# Designing an antibody against an Fe/B12 periplasmic-binding protein

The target is an Fe/B12 periplasmic-binding domain-containing protein from Nostocales, or possibly one domain of it.

Target sequence: MDEYELRIENLKQALGDRRHQLLVSVATISSAYGIWAYGEKHPVGMVLNDIGFQRPLAQRGNFYYINNISEERLANIDGNVLFFLVHGNRRDREILEELQQRPLWRQLKAVQQNQVYFVDAGHWYSMDILAINAIIDDLFKYLVNAP

Starting antibody Fv, with each chain numbered sequentially: VH: QVQLQESGPGLVAPSQSLSITCTVSGFGFPFEFENWVRQPPGKGLEWLGMIDQYGMTYYNSALKSRLSISKDNSKSQVFLKMNSLHTDDTARYYCARSIDEGLDYWGQGTTVTVSS VL: DIVLTQSPASLSASVGETVTITCRASGNIKYRLAWYQQKQGKSPQLLVYYADDLADGVPSRFSGSGSGTQYSLKINSLQPDDFGSYYCQHFGLHQTFGGGTKLEIK

Folding the sequences together gives this model.
Amino acid sequence: MDEYELRIENLKQALGDRRHQLLVSVATISSAYGIWAYGEKHPVGMVLNDIGFQRPLAQRGNFYYINNISEERLANIDGNVLFFLVHGNRRDREILEELQQRPLWRQLKAVQQNQVYFVDAGHWYSMDILAINAIIDDLFKYLVNAP
Amino acid sequence: QVQLQESGPGLVAPSQSLSITCTVSGFGFPFEFENWVRQPPGKGLEWLGMIDQYGMTYYNSALKSRLSISKDNSKSQVFLKMNSLHTDDTARYYCARSIDEGLDYWGQGTTVTVSS
Amino acid sequence: DIVLTQSPASLSASVGETVTITCRASGNIKYRLAWYQQKQGKSPQLLVYYADDLADGVPSRFSGSGSGTQYSLKINSLQPDDFGSYYCQHFGLHQTFGGGTKLEIK
């Protein structure tokens, strides 16, 4: 069993049956490119599927991502857990702050349940093993080891 | 450090196809795109399209039917193909990398002449 | 698709002058506008992104401004090295360039 498989099995054991009850969304916002959500072909989506999480309907499918999601369709990024990728760009942070003031953001289940986790976009987007390990580390941090 | 270098055919006959290769640094940041831009002699810049690290492509809508952008990560190469060439397609062709909200890095460009 | 109307198409000026180049968009582009300088025989170089942010290494005599459909590039105290062509660009998933402004020495 390679290192990846071992880490996935450890996470599955730590979460137990919870992993089948968690509806896990991954999304982001860009000032240039709008709101994005990630599909099952993306490395992050593949990791989430290997663990056995549920995915929002709009994020199921053999694609890397959907982009330019309108505010009216913000329910497409909702789940009972939302990982929101944050970019270091000042403009992207400003747009995210504006989004968080919108009524539809505040109505998201993940927001109301305080289950939105802001994560480093640089770590979650890469296709290499270091990025995959960073994703797994964050999953342990937020879903297993949270105080 | 981003480094970009174009390689193309130089001279091509009308109605044939153009293929240009850009040798690129690997992608490492979200929203990084490899772009193609051309400039006819004495004229302005025209964006042709772009591709990301996953192979997702976006094209100039007026040229989309004649363009194909692809990549080979194992060779650190991005390819531009344009079909059905006209003499109007004579231009200097650039590859350029966008990391955020602008074309931050440009290659030197390669000149393609379409002439009968 | 967004159309950018850049003006003037050409401009003659002397060293030390201040010039302004404008770019008008066919619709609200919400600051998604970049400016490029292209010296003759060279590749373009990014000057300004997001309407008013200077790219690294760009002298402070360059400044961008604007909002909505109206954007400008201002060059204070022109230097000999500033002569060349300037382009605005709407940036996003579909991109367009303005027609360019050729800045010539008087």

Every structure and outcome here comes from a prediction model, and none from a lab measurement.

Design 1. The replacements are light-chain Y50F+F91L. Y50, in CDR-L2, lies against target S31 and R91, while F91, in CDR-L3, grazes target A32 and Y33. Predicted binding is sharply reduced, and the start remains the running best. The model cannot place the antibody reliably, so the lost hydroxyl and the lost ring are both suspects.

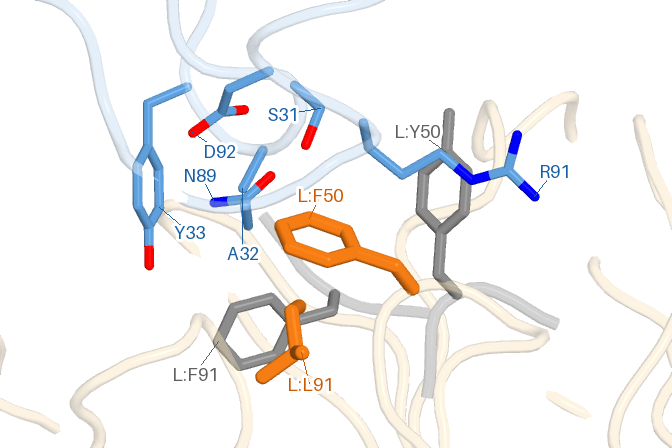
Light-chain Y50F+F91L near target S31, A32, Y33 and R91, with old side chains in gray, new ones in orange and target residues in blue. These views use one predicted model apiece and draw its polar contacts as dashes; the text goes by what most predictions agree on, which may be fewer bonds.

Design 2. Heavy-chain Y54F+Y58R comes with light-chain G92Q+L93F. In CDR-H2, Y54 rests on target H42, P43 and Y64 and hydrogen-bonds to H42 and the Y125 backbone; Y58 hydrogen-bonds to target Y65 and N67. Light-chain G92 skims target A32 and Y33, and L93 leans on Y33. The design is far less likely to bind, by the model, and is dropped. No dependable pose emerges. Losing the tyrosine hydroxyls or crowding target Y33 could be responsible.

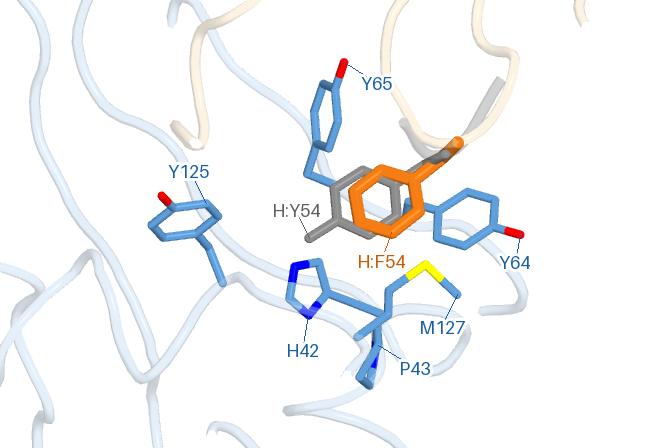
Heavy-chain Y54F beside target H42, P43, Y64 and Y125.

Design 3. Heavy-chain F29G+D100N+G102P is joined by light-chain Y31N. Only D100, in CDR-H3, has steady target contact: it hydrogen-bonds to N89 and sits close to the like-charged D92. Predicted binding is improved, making this the running best. N100 only brushes N89 and D92, and the other new residues stay off the target. A neutral amide plausibly relieves charge repulsion, and proline may stiffen the loop, though no replacement can be credited alone.

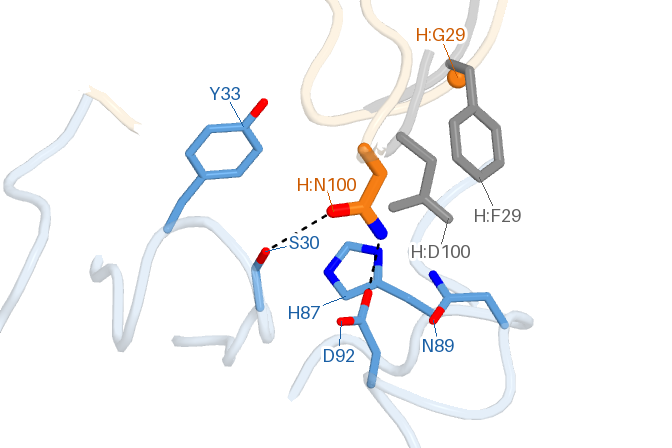
Heavy-chain D100N+F29G, with target S30, H87, N89 and D92.

Design 4. Here heavy-chain P30L+F31Q+Y54F accompanies light-chain Y50E. In CDR-H1, P30 sits against target H87, A121 and Y125, and F31 nestles among T28, S30, Y33, W36 and H87. Y54 bonds to target H42 and the Y125 backbone, while light-chain Y50 contacts target S31, A32 and R91. This is expected to be a much weaker binder, so design 3 stands. Its placement is uncertain, but trading two well-packed aromatic rings for polar side chains may be part of the cost.

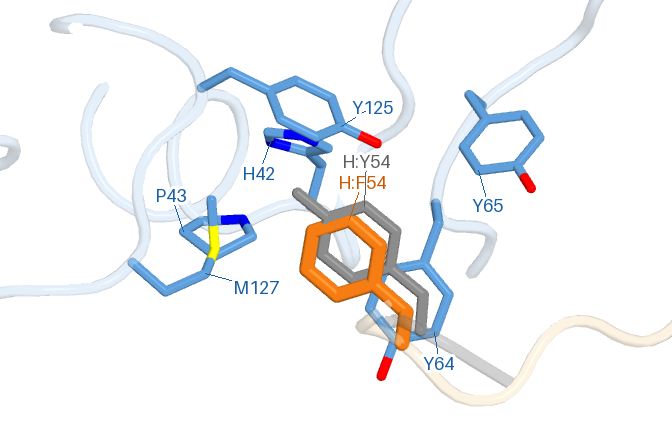
Heavy-chain Y54F among target H42, Y64, Y125 and M127.

Design 5. Heavy-chain G28S+L103I changes a position in CDR-H1 and another in CDR-H3, neither in steady contact with the target. The result is more likely to bind, by the model, and becomes the running best. The new residues make no lasting contact either, and light-chain Y50 loses a backbone hydrogen bond to target R91. The contacts do not explain the gain; subtler loop shaping is a possibility.

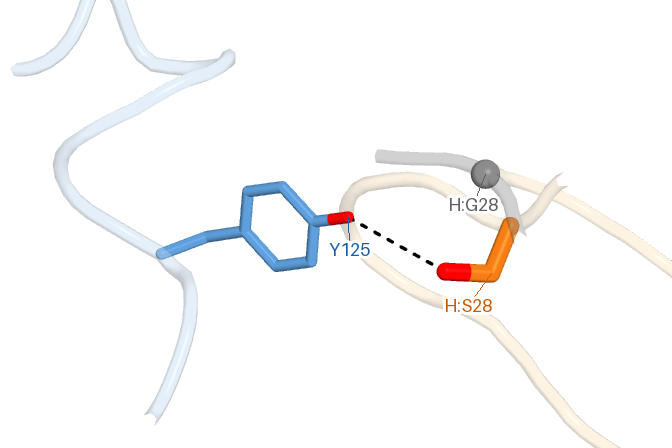
Heavy-chain G28S near target Y125.

Design 6. Heavy-chain G29F+Y58F restores the original phenylalanine where G29 has no steady contact, and removes the hydroxyl that links Y58 to target Y65 and N67. Predicted binding is greatly reduced, and neither replacement is kept. F29 just reaches target Y125, and F58 only grazes its former partners. Bulk at 29 may disturb CDR-H1, but this pair cannot separate that from the missing hydrogen bonds.

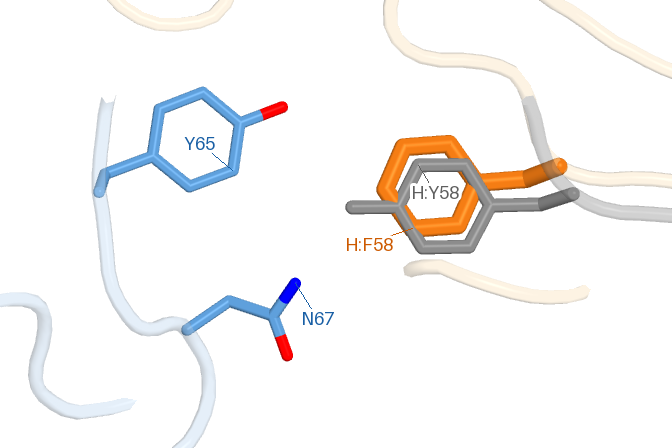
Heavy-chain Y58F next to target Y65 and N67.

Design 7. The replacements are heavy-chain Y58F+S98P+P102A. Y58 bonds to target Y65 and N67; in CDR-H3, S98 skims target Y33 and P102 makes no steady contact. The model expects a weaker binder, leaving design 5 in place. F58 again loses the bonds. Heavy-chain F33 gains packing on target W36, and E101 on A32 and Y33, but F31 leaves target T28, and N100 loses the hydrogen bonds it has in the running best to target S30 and D92. Relocating a proline may have reshaped CDR-H3.

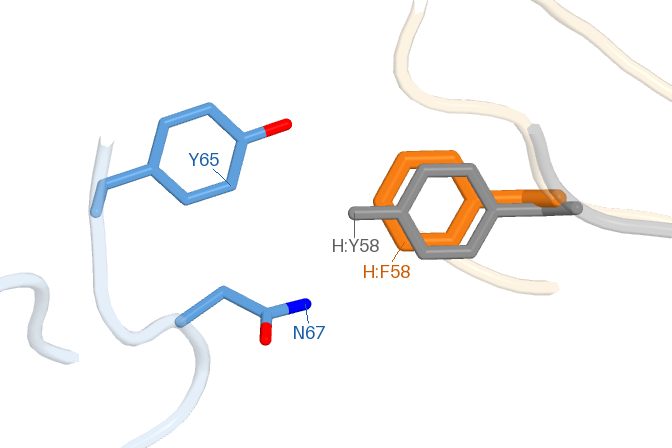
Heavy-chain Y58F, shown with target Y65 and N67.

Design 8. Heavy-chain M56G+Y58F is paired with light-chain Q95N. M56 lies on target Y65, Y58 bonds to Y65 and N67, and Q95 has no steady contact. Predicted binding is improved, and all three enter the running best. G56 and F58 touch the target only lightly, but backbone hydrogen bonds form from heavy-chain G29 to target Y125 and from light-chain Y50 to target R91. Trimming CDR-H2 may let the antibody settle differently. The Y58 hydroxyl is evidently dispensable here, which shifts suspicion in designs 6 and 7 toward the accompanying replacements.

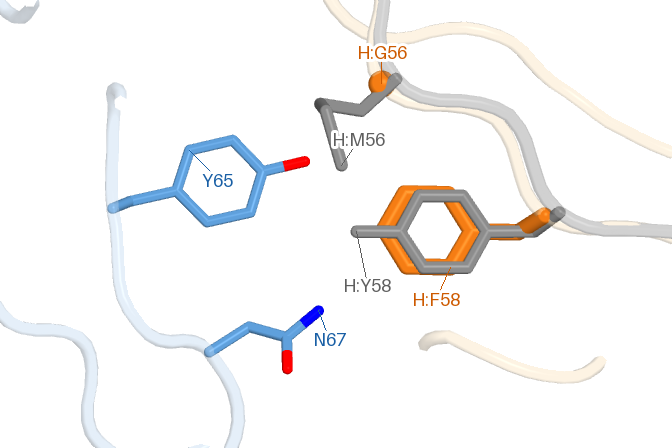
Heavy-chain M56G+Y58F alongside target Y65 and N67.

Design 9. Next is heavy-chain S28D+D52E. S28 now hydrogen-bonds to target Y125, while D52, in CDR-H2, both bonds to and presses against target Y65. The design is less likely to bind, by the model, and is set aside. E52 keeps Y65 and adds a bond to Y125, but D28 loses contact and G29 loses its backbone bond. Heavy-chain Y54 gives up its H42 bond and Y65 packing as it picks up target P43. The longer acid may be nudging its neighbors out of position.

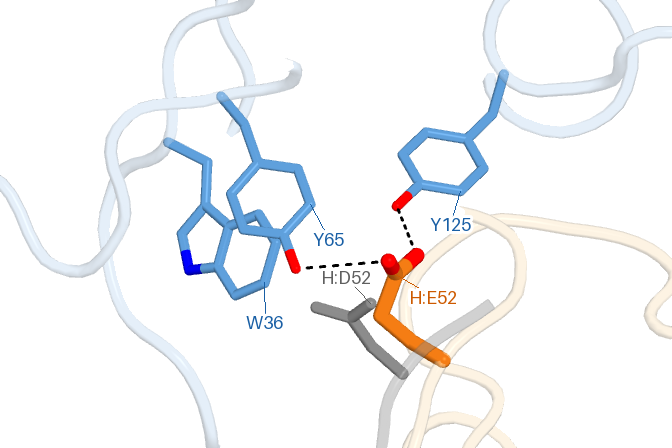
Heavy-chain D52E with target W36, Y65 and Y125.

Design 10. Heavy-chain S28G+G29R+D52S+G56M alters both residues bonded to target Y125 from CDR-H1, along with D52, which holds target Y65, and G56, which skims it. A far weaker binder is expected, so design 8 remains the running best. There is no trustworthy pose to inspect. Serine may be too short to reach Y65, and arginine may be too bulky at 29.

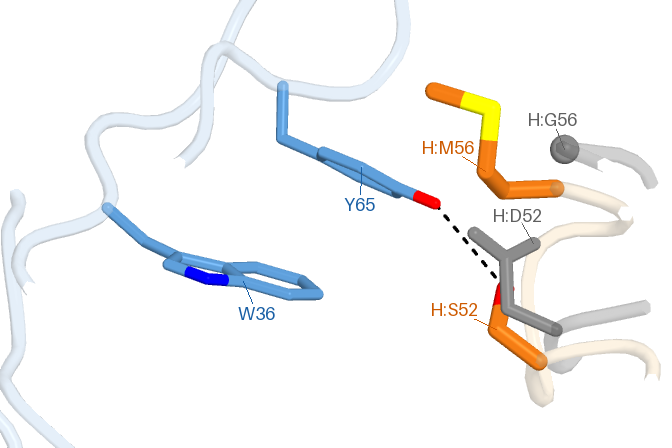
Heavy-chain D52S+G56M near target W36 and Y65.

Design 11. This design combines heavy-chain Y54K+F58W with light-chain F91H. Y54 contacts target H42, Y64, Y65 and the Y125 backbone, F58 brushes target Y65 and N67, and light-chain F91 rests on target A32. Predicted binding falls steeply, and the design is discarded. With no reliable placement, the cause is open, though flexible, charged lysine seems a poor substitute for a flat ring among aromatic neighbors.

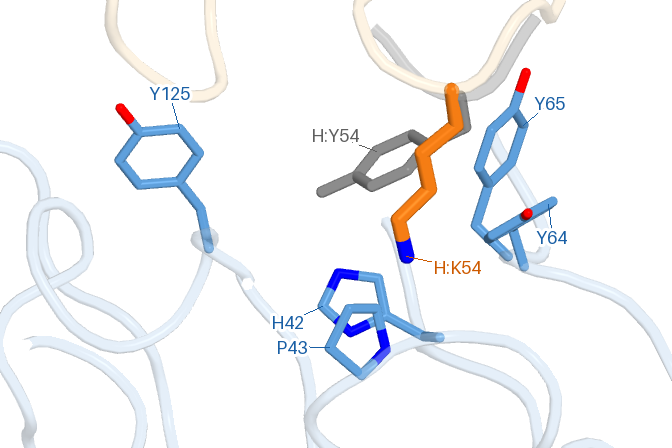
Heavy-chain Y54K laid onto the earlier design's pose, with target H42, Y64, Y65 and Y125.

Design 12. Heavy-chain F33V comes with light-chain D53E. F33, in CDR-H1, lies against target Y33, and D53, in CDR-L2, forms salt bridges with target R90 and R91. By the model, the result is much less likely to bind, and neither is retained. The pose is unresolved. Valine may leave a gap beside Y33, or the longer glutamate may misplace a charge that otherwise suits the arginines.

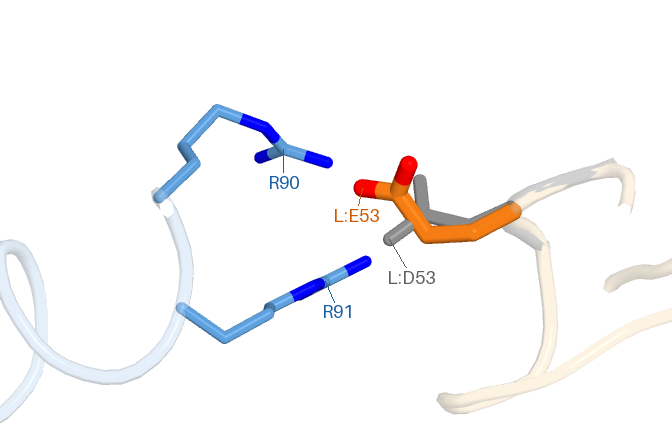
Light-chain D53E laid onto the earlier design's pose, beside target R90 and R91.

Design 13. In heavy-chain Q53E+E101S, the old Q53 leans on target Y125 from CDR-H2, and E101 grazes target Y33 and N89 from CDR-H3. Predicted binding is essentially unchanged, so design 8 stays. S101 makes a backbone hydrogen bond to target Y33, while E53 retains only a light touch on Y125. A gain and a loss may be cancelling.

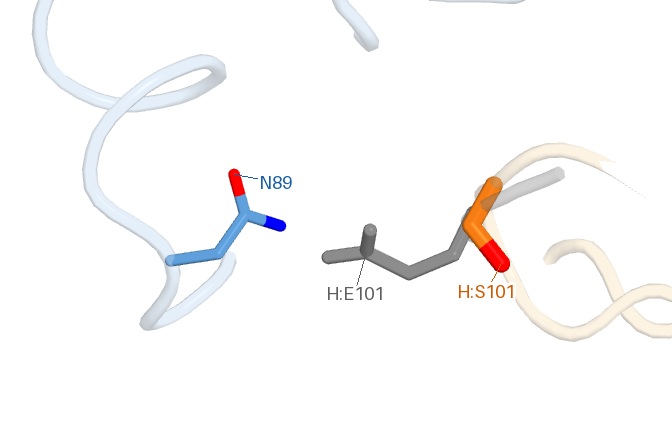
Heavy-chain E101S near target N89.

Design 14. Heavy-chain E32T+E101A removes two acids: E32, in CDR-H1, has no steady contact, and E101 skims target Y33 and N89. This is expected to be a stronger binder and takes over as the running best. T32 stays off the target, while A101 makes the same backbone bond to Y33 as serine did. A small, neutral residue may let the main chain approach, although E32T could account for some or all of the gain.

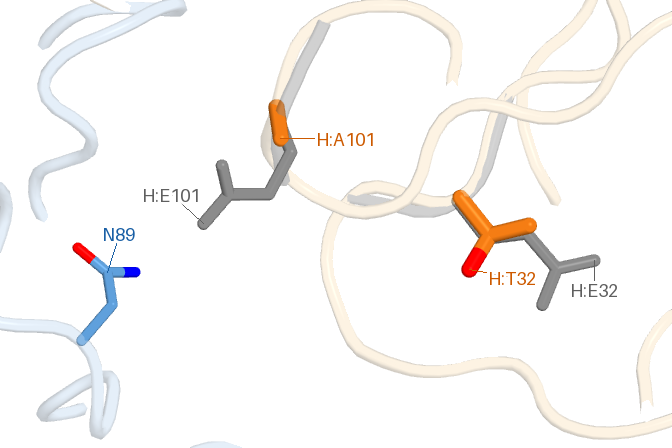
Heavy-chain E32T+E101A, with target N89.

Design 15. Heavy-chain G29M+P30W+A101Y enlarges three residues. G29 brushes target Y125, P30 fits against target H87, A121, G122 and Y125, and A101 bonds through its backbone to target Y33. Predicted binding is heavily reduced, and design 14 holds. The model finds no convincing pose, perhaps because these close approaches leave little room for large side chains.

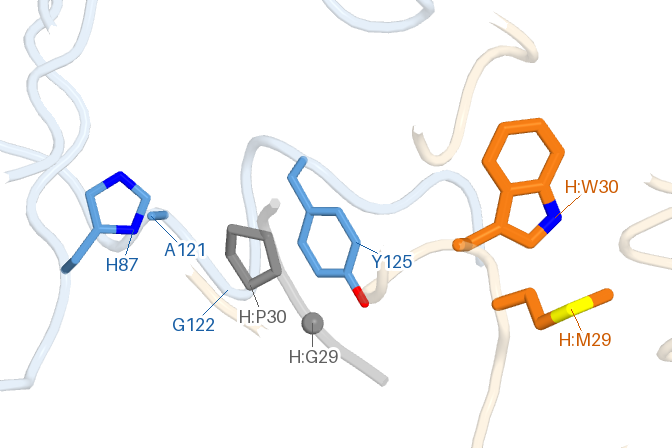
Heavy-chain G29M+P30W laid onto the earlier design's pose, with target H87, A121, G122 and Y125.

Design 16. Heavy-chain S28M+S98W replaces two serines that at this stage only graze target Y125 and Y33, respectively. The model expects a weaker binder, and the pair is dropped. M28 adds no real packing, W98 has no steady contact, and heavy-chain N100 loses its bond to target S30. Tryptophan may be shifting CDR-H3 while offering nothing in return.

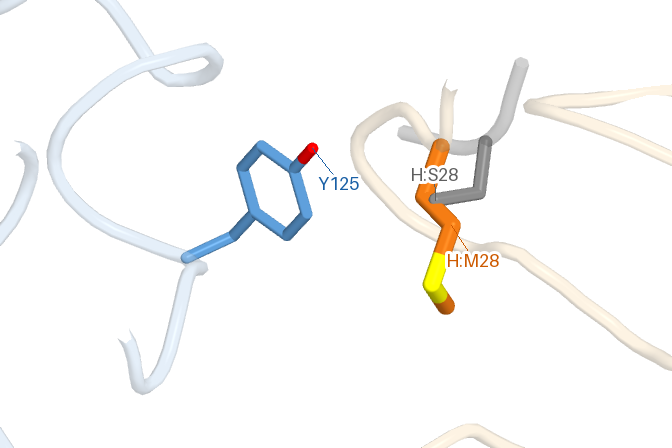
Heavy-chain S28M next to target Y125.

The overall best is design 14, which has a confidently modelled interface and is far more likely to bind than the start, by the model. It carries heavy-chain G28S+F29G+E32T+M56G+Y58F+D100N+E101A+G102P+L103I and light-chain Y31N+Q95N.

Final sequence: VH: QVQLQESGPGLVAPSQSLSITCTVSGFSGPFTFENWVRQPPGKGLEWLGMIDQYGGTFYNSALKSRLSISKDNSKSQVFLKMNSLHTDDTARYYCARSINAPIDYWGQGTTVTVSS VL: DIVLTQSPASLSASVGETVTITCRASGNIKNRLAWYQQKQGKSPQLLVYYADDLADGVPSRFSGSGSGTQYSLKINSLQPDDFGSYYCQHFGLHNTFGGGTKLEIK

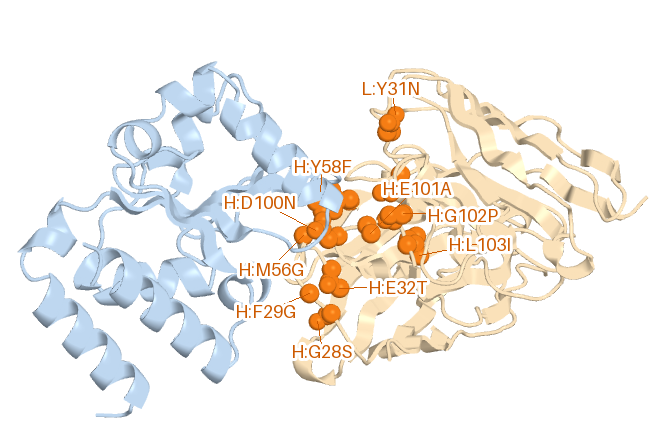
The whole final complex, with the target in pale blue, the binder in pale orange and side chains that differ from the start as orange spheres.

Against this target, the predictions favor rings at the main packing sites. Heavy-chain P30 meets target H87, A121, G122 and Y125, while F31 and F33 cover the strand surface around target Y33. Heavy-chain Y54 offers both a ring and a hydrogen bond to the H42, Y64 and Y65 patch. Light-chain Y50 and F91 lie against the target's S31–A32 loop, supported by R32, and L93 packs on target Y33 and N68. Every design altering these positions fares far worse, though always with other replacements present.

The predictions also favor short, well-placed polar groups: light-chain D52 and D53 facing target R91 (D53 also reaches R90), heavy-chain D52 on target Y65, and neutral heavy-chain N100 bonding to target S30 and D92. Small residues appear to suit heavy-chain 28, 29, 56 and 101. Since no replacement is tested alone, the cautions are inferences: avoid acids near target D92, lengthening the contacting aspartates, stripping the aromatic contacts, and adding bulk at heavy-chain 29, 30, 98 or 101.